# Design review: a nanobody against eIF3 subunit K

The nanobody covers a mostly helical surface on eukaryotic translation initiation factor 3 subunit K from leotiomyceta, where a histidine, an isoleucine and a valine lie among acidic residues and glutamines. Every structure and binding outcome described here is computed rather than measured.

Target sequence, possibly a single domain: MGAAYDFAPERPDHIQQILDGLDRYNPETTGVFQDYVMQQCESQTYDCYANLALLKLYVSRLATPSSTLLA

Starting nanobody, 118 residues: QWQLVESGGGLVQAGGSLRLSCTASGFISSKYSDGWYRQTAGNEREWVAFISSRGNTVYADSVKGRFTISRDNAKNTVYLQMNSLKPEDTAVYYCATETYGGGTTRSWGQGTPVTVSS

Predicted starting complex, target first:
Amino acid sequence: MGAAYDFAPERPDHIQQILDGLDRYNPETTGVFQDYVMQQCESQTYDCYANLALLKLYVSRLATPSSTLLA
Amino acid sequence: QWQLVESGGGLVQAGGSLRLSCTASGFISSKYSDGWYRQTAGNEREWVAFISSRGNTVYADSVKGRFTISRDNAKNTVYLQMNSLKPEDTAVYYCATETYGGGTTRSWGQGTPVTVSS
């Protein structure tokens, strides 16, 4: 399902599959999304939908009582 | 330009293991990521596993816990360790390398067939 701001035609297959499933909520995918942010900077592109998914993972980690979010 | 060569495919019984290799030859930028895909007759290629330039990995749900992707940068080689193989894993396996910088470029190998018998 695409939101109105989901305009990333060059989104990698692995990012698309994470976003389409429950792994988008899995904290183990944080590193993959962070690497993708770095790739967006290298390519001068923006994938707002994927970057919001990364932000949601950060917010989830702040809500857990035993977690520390790294900047 | 570079070329990708897959190897390690073959015939194996269900429950068995195989390790696939993908070696890149030629000139490669240091900013790249690798993935494994597979394809059965009459179907589109299915993504299987991914490893980022920093070594972060992601797997398709159908292979989680059974397959492991890794990379040896000194040898320009990416591996797919396939354990607990099932007949539904039968496919031609392809590696792909993606580079980023002014756009996404993907290169594919020729494929290595894997057959898992019951």

Initially, the binder's CDR2 loop lies across target His14, Ile18, Gly31, Val32 and Asp35. Its framework meets target Asp13, His14, Gln17 and Asp23, while CDR1 reaches target Glu42 and CDR3 target Gln39. Each variant is built on and compared with the reference, meaning the best design up to that point.

## p.Gly103Ser

The p.Gly103Ser substitution merits a look because it leaves predicted binding about unchanged. Binder Gly103, in CDR3, has no consistent target contact. The variant cannot be placed reliably, so the serine's contacts are unknown, and the starting design remains the reference.

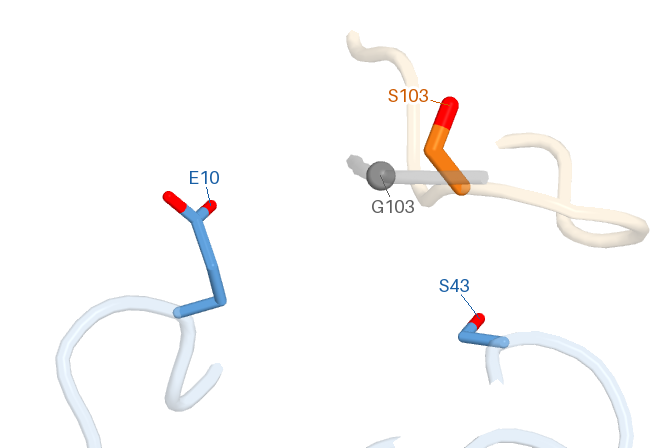
Binder p.Gly103Ser is shown with target Glu10 and Ser43, with the old side chain gray, the new one orange and target residues blue. Dashes in these pictures mark polar contacts in a single prediction; some don't hold up in repeat predictions, and the text doesn't count them.

## p.Phe50Gln

One would expect the p.Phe50Gln variant to bind about as tightly as the reference. Either side chain at this CDR2 position rests against target His14. The binder shifts, however: its Ser52 leaves target Asp35 for Gly31 and Val32, while its Ser53 gains a backbone hydrogen bond to that aspartate. Gains and losses may cancel, and Phe50 stays.

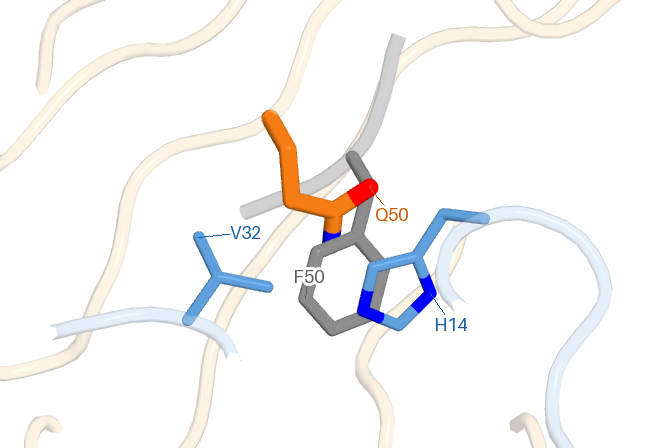
Binder p.Phe50Gln is shown with target His14 and Val32.

## p.Phe50Trp

As for p.Phe50Trp, the nanobody is predicted to bind far better. Where phenylalanine meets only target His14, tryptophan also reaches Val32 and Asp35, suggesting that its larger ring fills space that phenylalanine and glutamine leave open. Binder Tyr32 also gains contacts with target Asp35 and Gln39, although binder Arg54 loses its packing against the aspartate. This variant becomes the reference.

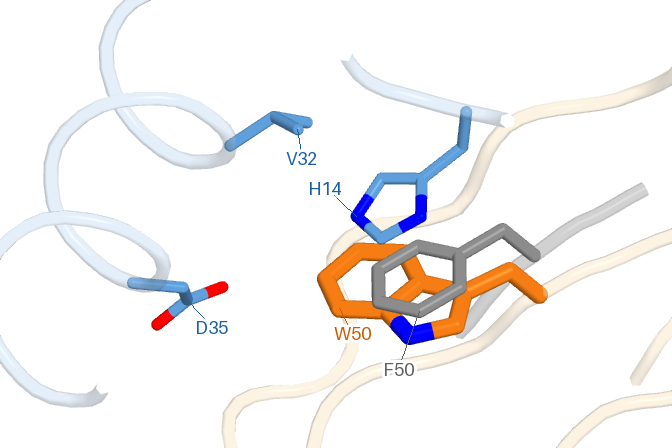
Binder p.Phe50Trp is shown with target His14, Val32 and Asp35.

## p.Trp50Phe and p.Thr104Ile

After p.Trp50Phe and p.Thr104Ile, the binder shows a loss in predicted affinity. Binder position 50 keeps target His14 but loses Val32 and Asp35. In CDR3, isoleucine replaces the threonine's hydrogen bond to target Gln39 with simple packing. The preceding variant points to the smaller ring as a likely cause, leaving the isoleucine's effect unresolved. Neither is kept.

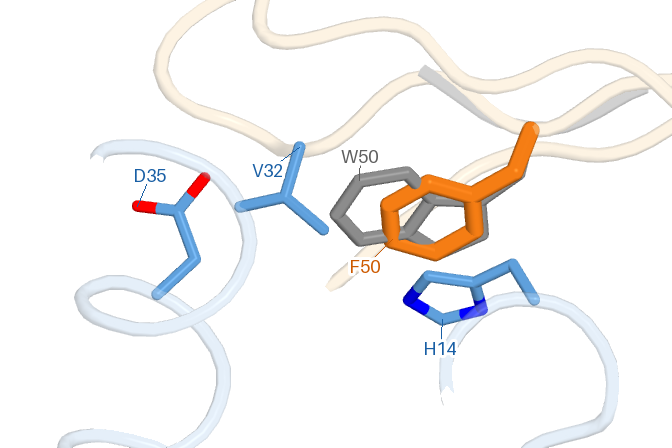
Binder p.Trp50Phe is shown with target His14, Val32 and Asp35.

## p.Tyr32Asp and p.Ser52Thr

The predictions class p.Tyr32Asp with p.Ser52Thr as strongly affinity-reducing. Binder Tyr32, in CDR1, lies against target Asp35 and Gln39 and hydrogen-bonds to both. Its replacement makes no lasting contact, perhaps because this acidic surface repels aspartate. In CDR2, Thr52 preserves the serine's contacts with target Asp35, but binder Trp50 loses target Val32 and Asp35. The two effects cannot be separated, and both substitutions are dropped.

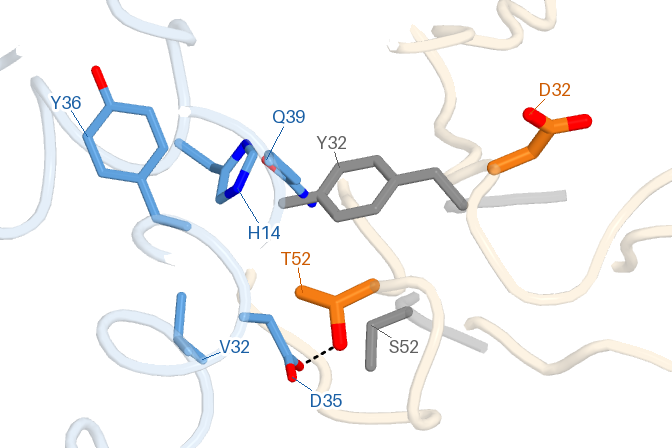
Binder p.Ser52Thr and p.Tyr32Asp are shown with target His14, Val32, Asp35, Tyr36 and Gln39.

## p.Thr57Ile

The p.Thr57Ile substitution deserves attention because it improves predicted binding. Both side chains at this CDR2 position only graze target Val32, and binder Arg54 loses a hydrogen bond to the backbone of target Gly31. The contacts do not explain the gain. Ile57 enters the reference.

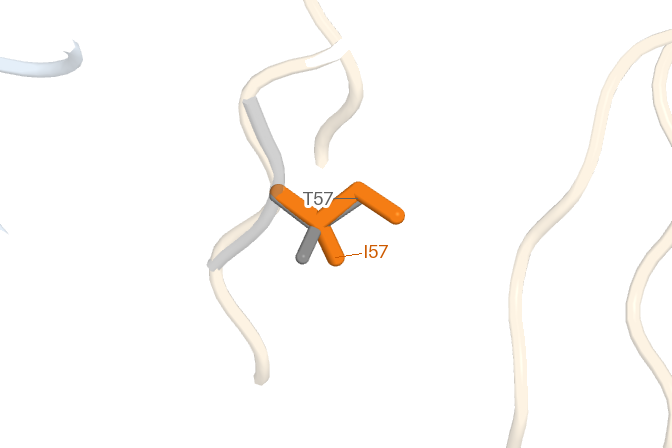
Binder p.Thr57Ile is shown in close-up.

## p.Val58Leu

One would expect the p.Val58Leu variant to bind far more weakly than the reference. Binder Val58, in CDR2, nestles against target His14, Ile18 and Val32, whereas the leucine variant has no dependable placement. Leucine is also hydrophobic but is longer and branches farther out, so a poor fit is plausible. Valine stays.

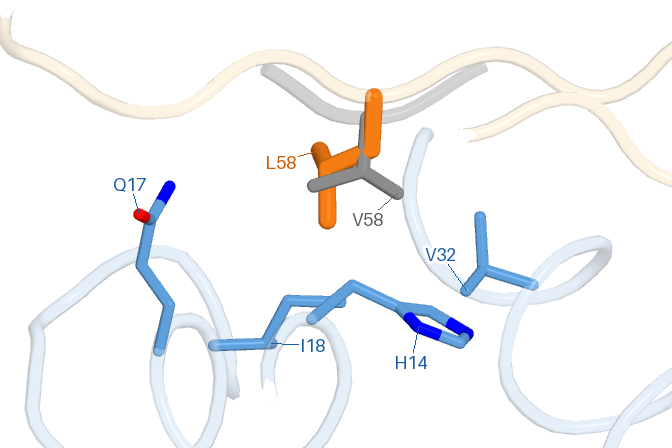
Binder p.Val58Leu is shown with target His14, Gln17, Ile18 and Val32.

## p.Tyr100Thr

With p.Tyr100Thr, the modelled nanobody ends up binding about as well as before. Both residues at this CDR3 position lean on target Glu42, and binder Tyr32 adds a hydrogen bond to the backbone of target Tyr36. The ring seems dispensable in this setting, but the reference keeps Tyr100.

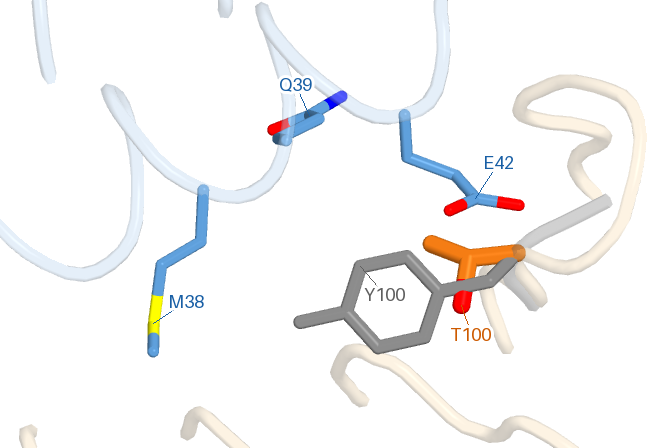
Binder p.Tyr100Thr is shown with target Met38, Gln39 and Glu42.

## p.Tyr59Thr and p.Gly101Arg

After p.Tyr59Thr and p.Gly101Arg, the binder shows a gain in computed affinity. CDR2 position 59 retains its backbone hydrogen bond to target Gln17, and CDR3 position 101 still only brushes target Glu42.

The contacts change elsewhere. Binder Tyr100 settles against target Gln39, and backbone-to-backbone hydrogen bonds join binder Tyr100 to target Ser43 and binder Gly102 to target Glu42. Meanwhile, binder Tyr32 gives up contacts with target Asp35 and Gln39. Arginine might reshape the loop or complement the acidic surface, but neither substitution is tested alone. Both carry forward.

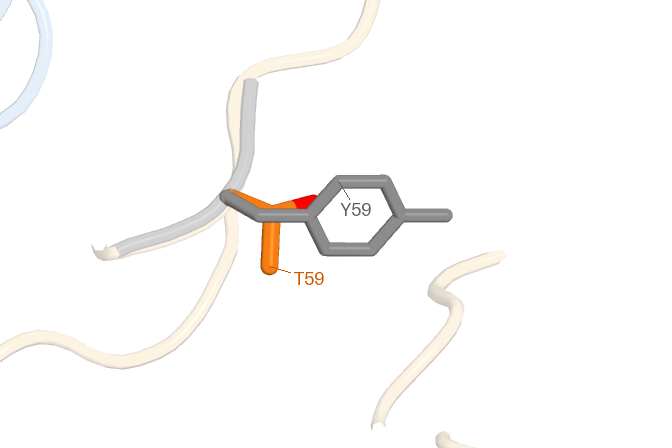
Binder p.Tyr59Thr is shown in close-up.

## p.Ser52Asn

The p.Ser52Asn variant is computed to be affinity-reducing. Like serine, asparagine touches and hydrogen-bonds to target Asp35, but its CDR2 neighbours Arg54 and Asn56 lose their salt bridge and hydrogen bond to that residue. The bond from binder Tyr100 to target Ssubstitution43 also goes.

Correcting that residue name, the lost partner is target Ser43. New contacts from binder Trp50 and Gly103 apparently do not compensate, and the longer side chain may crowd the cluster around the aspartate. Ser52 stays.

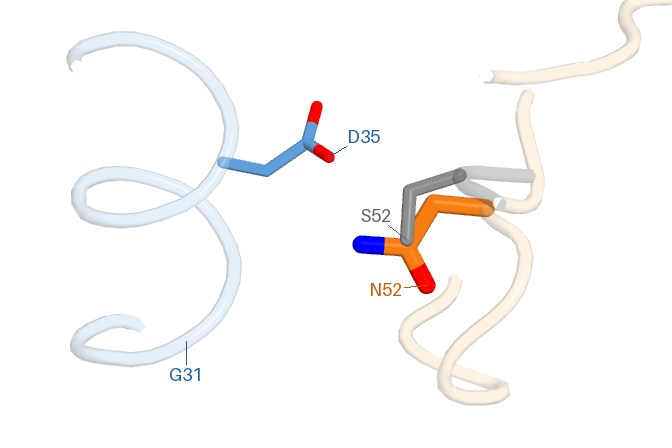
Binder p.Ser52Asn is shown with target Gly31 and Asp35.

## p.Ile57Thr

The p.Ile57Thr reversal is worth a look because it hardly moves predicted binding. Contact with target Val32 remains marginal, and binder Asn56 gains a hydrogen bond to the backbone of target Gly31. Isoleucine's earlier advantage may depend on the surrounding sequence, though it stays in the reference.

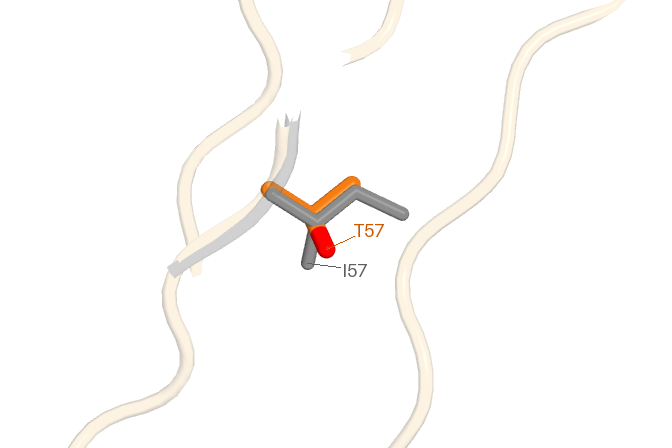
Binder p.Ile57Thr is shown in close-up.

## p.Trp50Gln and p.Arg54Asn

One would expect p.Trp50Gln with p.Arg54Asn to weaken binding greatly. These CDR2 substitutions remove both the ring covering target His14 and Val32 and the positive charge paired with target Asp35. No trustworthy bound arrangement emerges, and either loss could contribute. Neither substitution is retained.

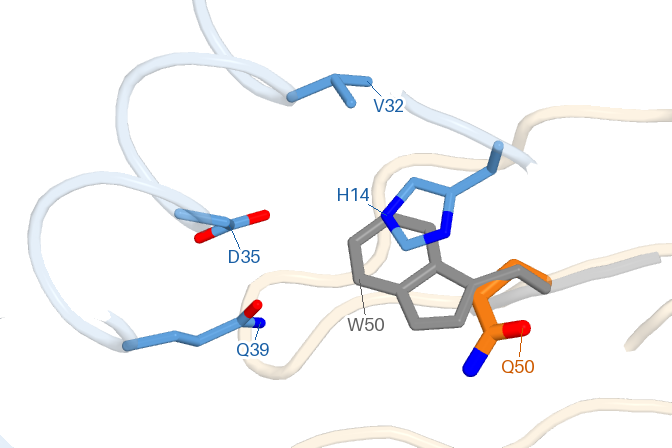
Binder p.Trp50Gln is laid onto the earlier design's pose, with target His14, Val32, Asp35 and Gln39.

## p.Thr59Ser

As for p.Thr59Ser, the nanobody is predicted to bind worse. The hydrogen bond from this CDR2 position's backbone to target Gln17 survives, so the contacts offer no explanation. Threonine's extra methyl group might support the local fold, and Thr59 stays.

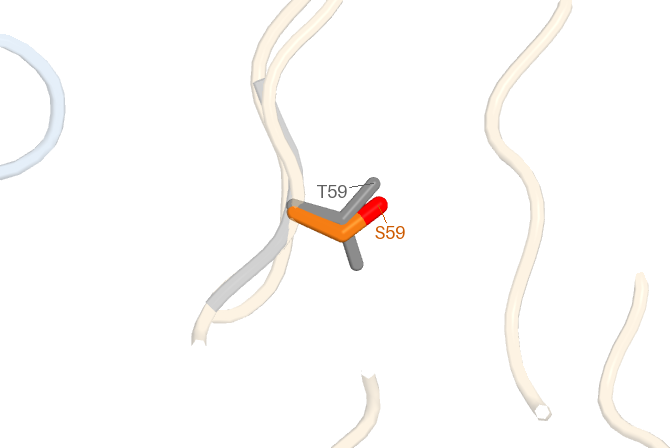
Binder p.Thr59Ser is shown in close-up.

## p.Val58Leu alongside binder Thr59 and Arg101

After p.Val58Leu on the current reference, the binder shows a large loss in predicted affinity. Valine's contacts with target His14, Ile18 and Val32 again give way to an uncertain placement. The same result in two backgrounds supports a tight shape requirement, and Val58 remains.

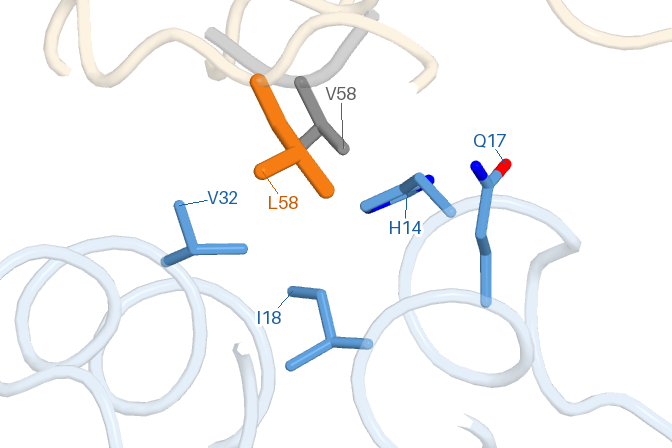
Binder p.Val58Leu is shown with target His14, Gln17, Ile18 and Val32.

## p.Gly102Pro

The predictions class p.Gly102Pro as affinity-reducing. Binder Gly102, in CDR3, shares a backbone hydrogen bond with target Glu42, whereas proline instead sits against target Ser43 and Gln44. Proline lacks an amide hydrogen and restricts the backbone, either of which could cost that bond. Glycine is kept.

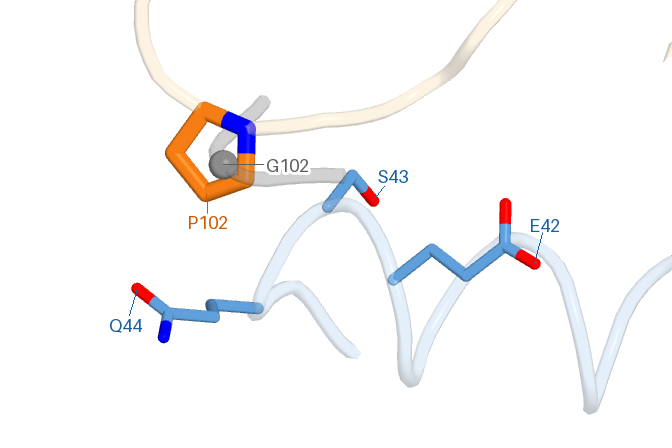
Binder p.Gly102Pro is shown with target Glu42, Ser43 and Gln44.

## p.Asn56Arg and p.Tyr100Ser

The pairing of p.Asn56Arg and p.Tyr100Ser merits attention because it severely impairs predicted binding. In the reference, CDR2 Asn56 touches target Gly31 and hydrogen-bonds to Asp35, while CDR3 Tyr100 engages target Gln39 and Ser43. The variant cannot be positioned with confidence. Arginine may be too long, or serine too small, but their effects are not isolated. Both are discarded.

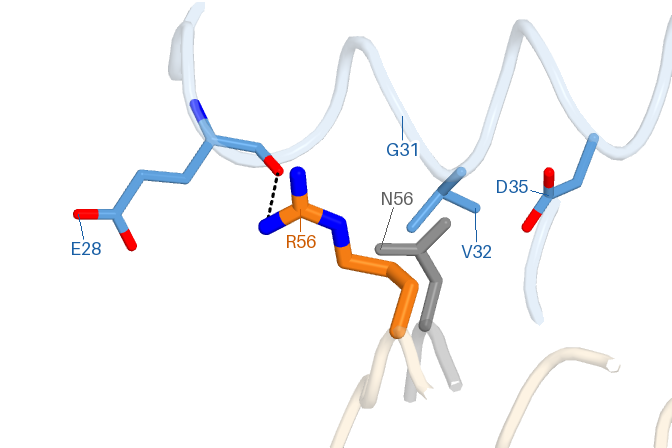
Binder p.Asn56Arg is shown with target Glu28, Gly31, Val32 and Asp35.

## p.Trp50Ser and p.Asn56His

One would expect the variant with p.Trp50Ser and p.Asn56His to bind far more weakly. It adopts a different pose, in which binder Ser50 touches and hydrogen-bonds to target His14 but misses Val32. Binder His56 leaves target Gly31 and Asp35 for His14, Ile18, Asp23, Thr29 and Val32. These contacts apparently cannot replace the original CDR2 fit, and the reference stands.

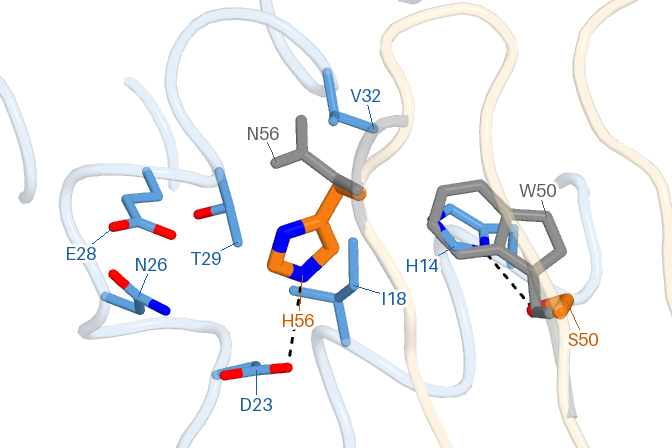
Binder p.Asn56His and p.Trp50Ser are shown with the old binder laid onto the new pose, beside target His14, Ile18, Asp23, Asn26, Glu28, Thr29 and Val32.

## The resulting design and the target's preferences

The best design carries p.Phe50Trp, p.Thr57Ile, p.Tyr59Thr and p.Gly101Arg. It is predicted to bind far better than the start, with moderate confidence in the modelled interface.

Final sequence: QWQLVESGGGLVQAGGSLRLSCTASGFISSKYSDGWYRQTAGNEREWVAWISSRGNIVTADSVKGRFTISRDNAKNTVYLQMNSLKPEDTAVYYCATETYRGGTTRSWGQGTPVTVSS

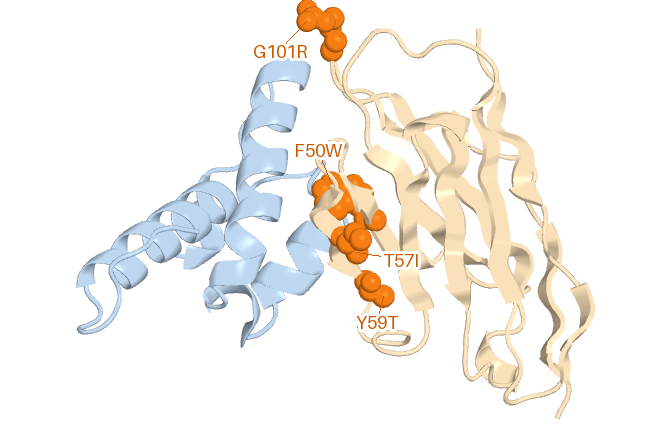
The whole final complex is shown with the target pale blue, the binder pale orange and side chains that differ from the start as orange spheres.

The predictions favor a closely fitted CDR2: a broad tryptophan at binder position 50 over target His14 and Val32, and a compact valine at 58 that also reaches target Ile18. Around target Asp35, they favor small hydrogen-bonding side chains, binder Ser52 and Asn56, beside positively charged Arg54.

The framework adds Trp47 against target Asp13, His14 and Gln17, Asp61 bonded to target Gln17, and Lys64 paired with target Asp23. Binder Thr59 and Arg101 are favored as a pair, with CDR3 bonding to the backbone of target Glu42 and Ser43. Binder position 57 then accepts isoleucine or threonine.

In the binder, the predictions argue against leucine at 58, asparagine at 52, serine at 59, proline at 102 and smaller residues at 50. Aspartate at 32, loss of charge at 54 and bulky residues at 56 also warrant caution, although each appears only in a double substitution.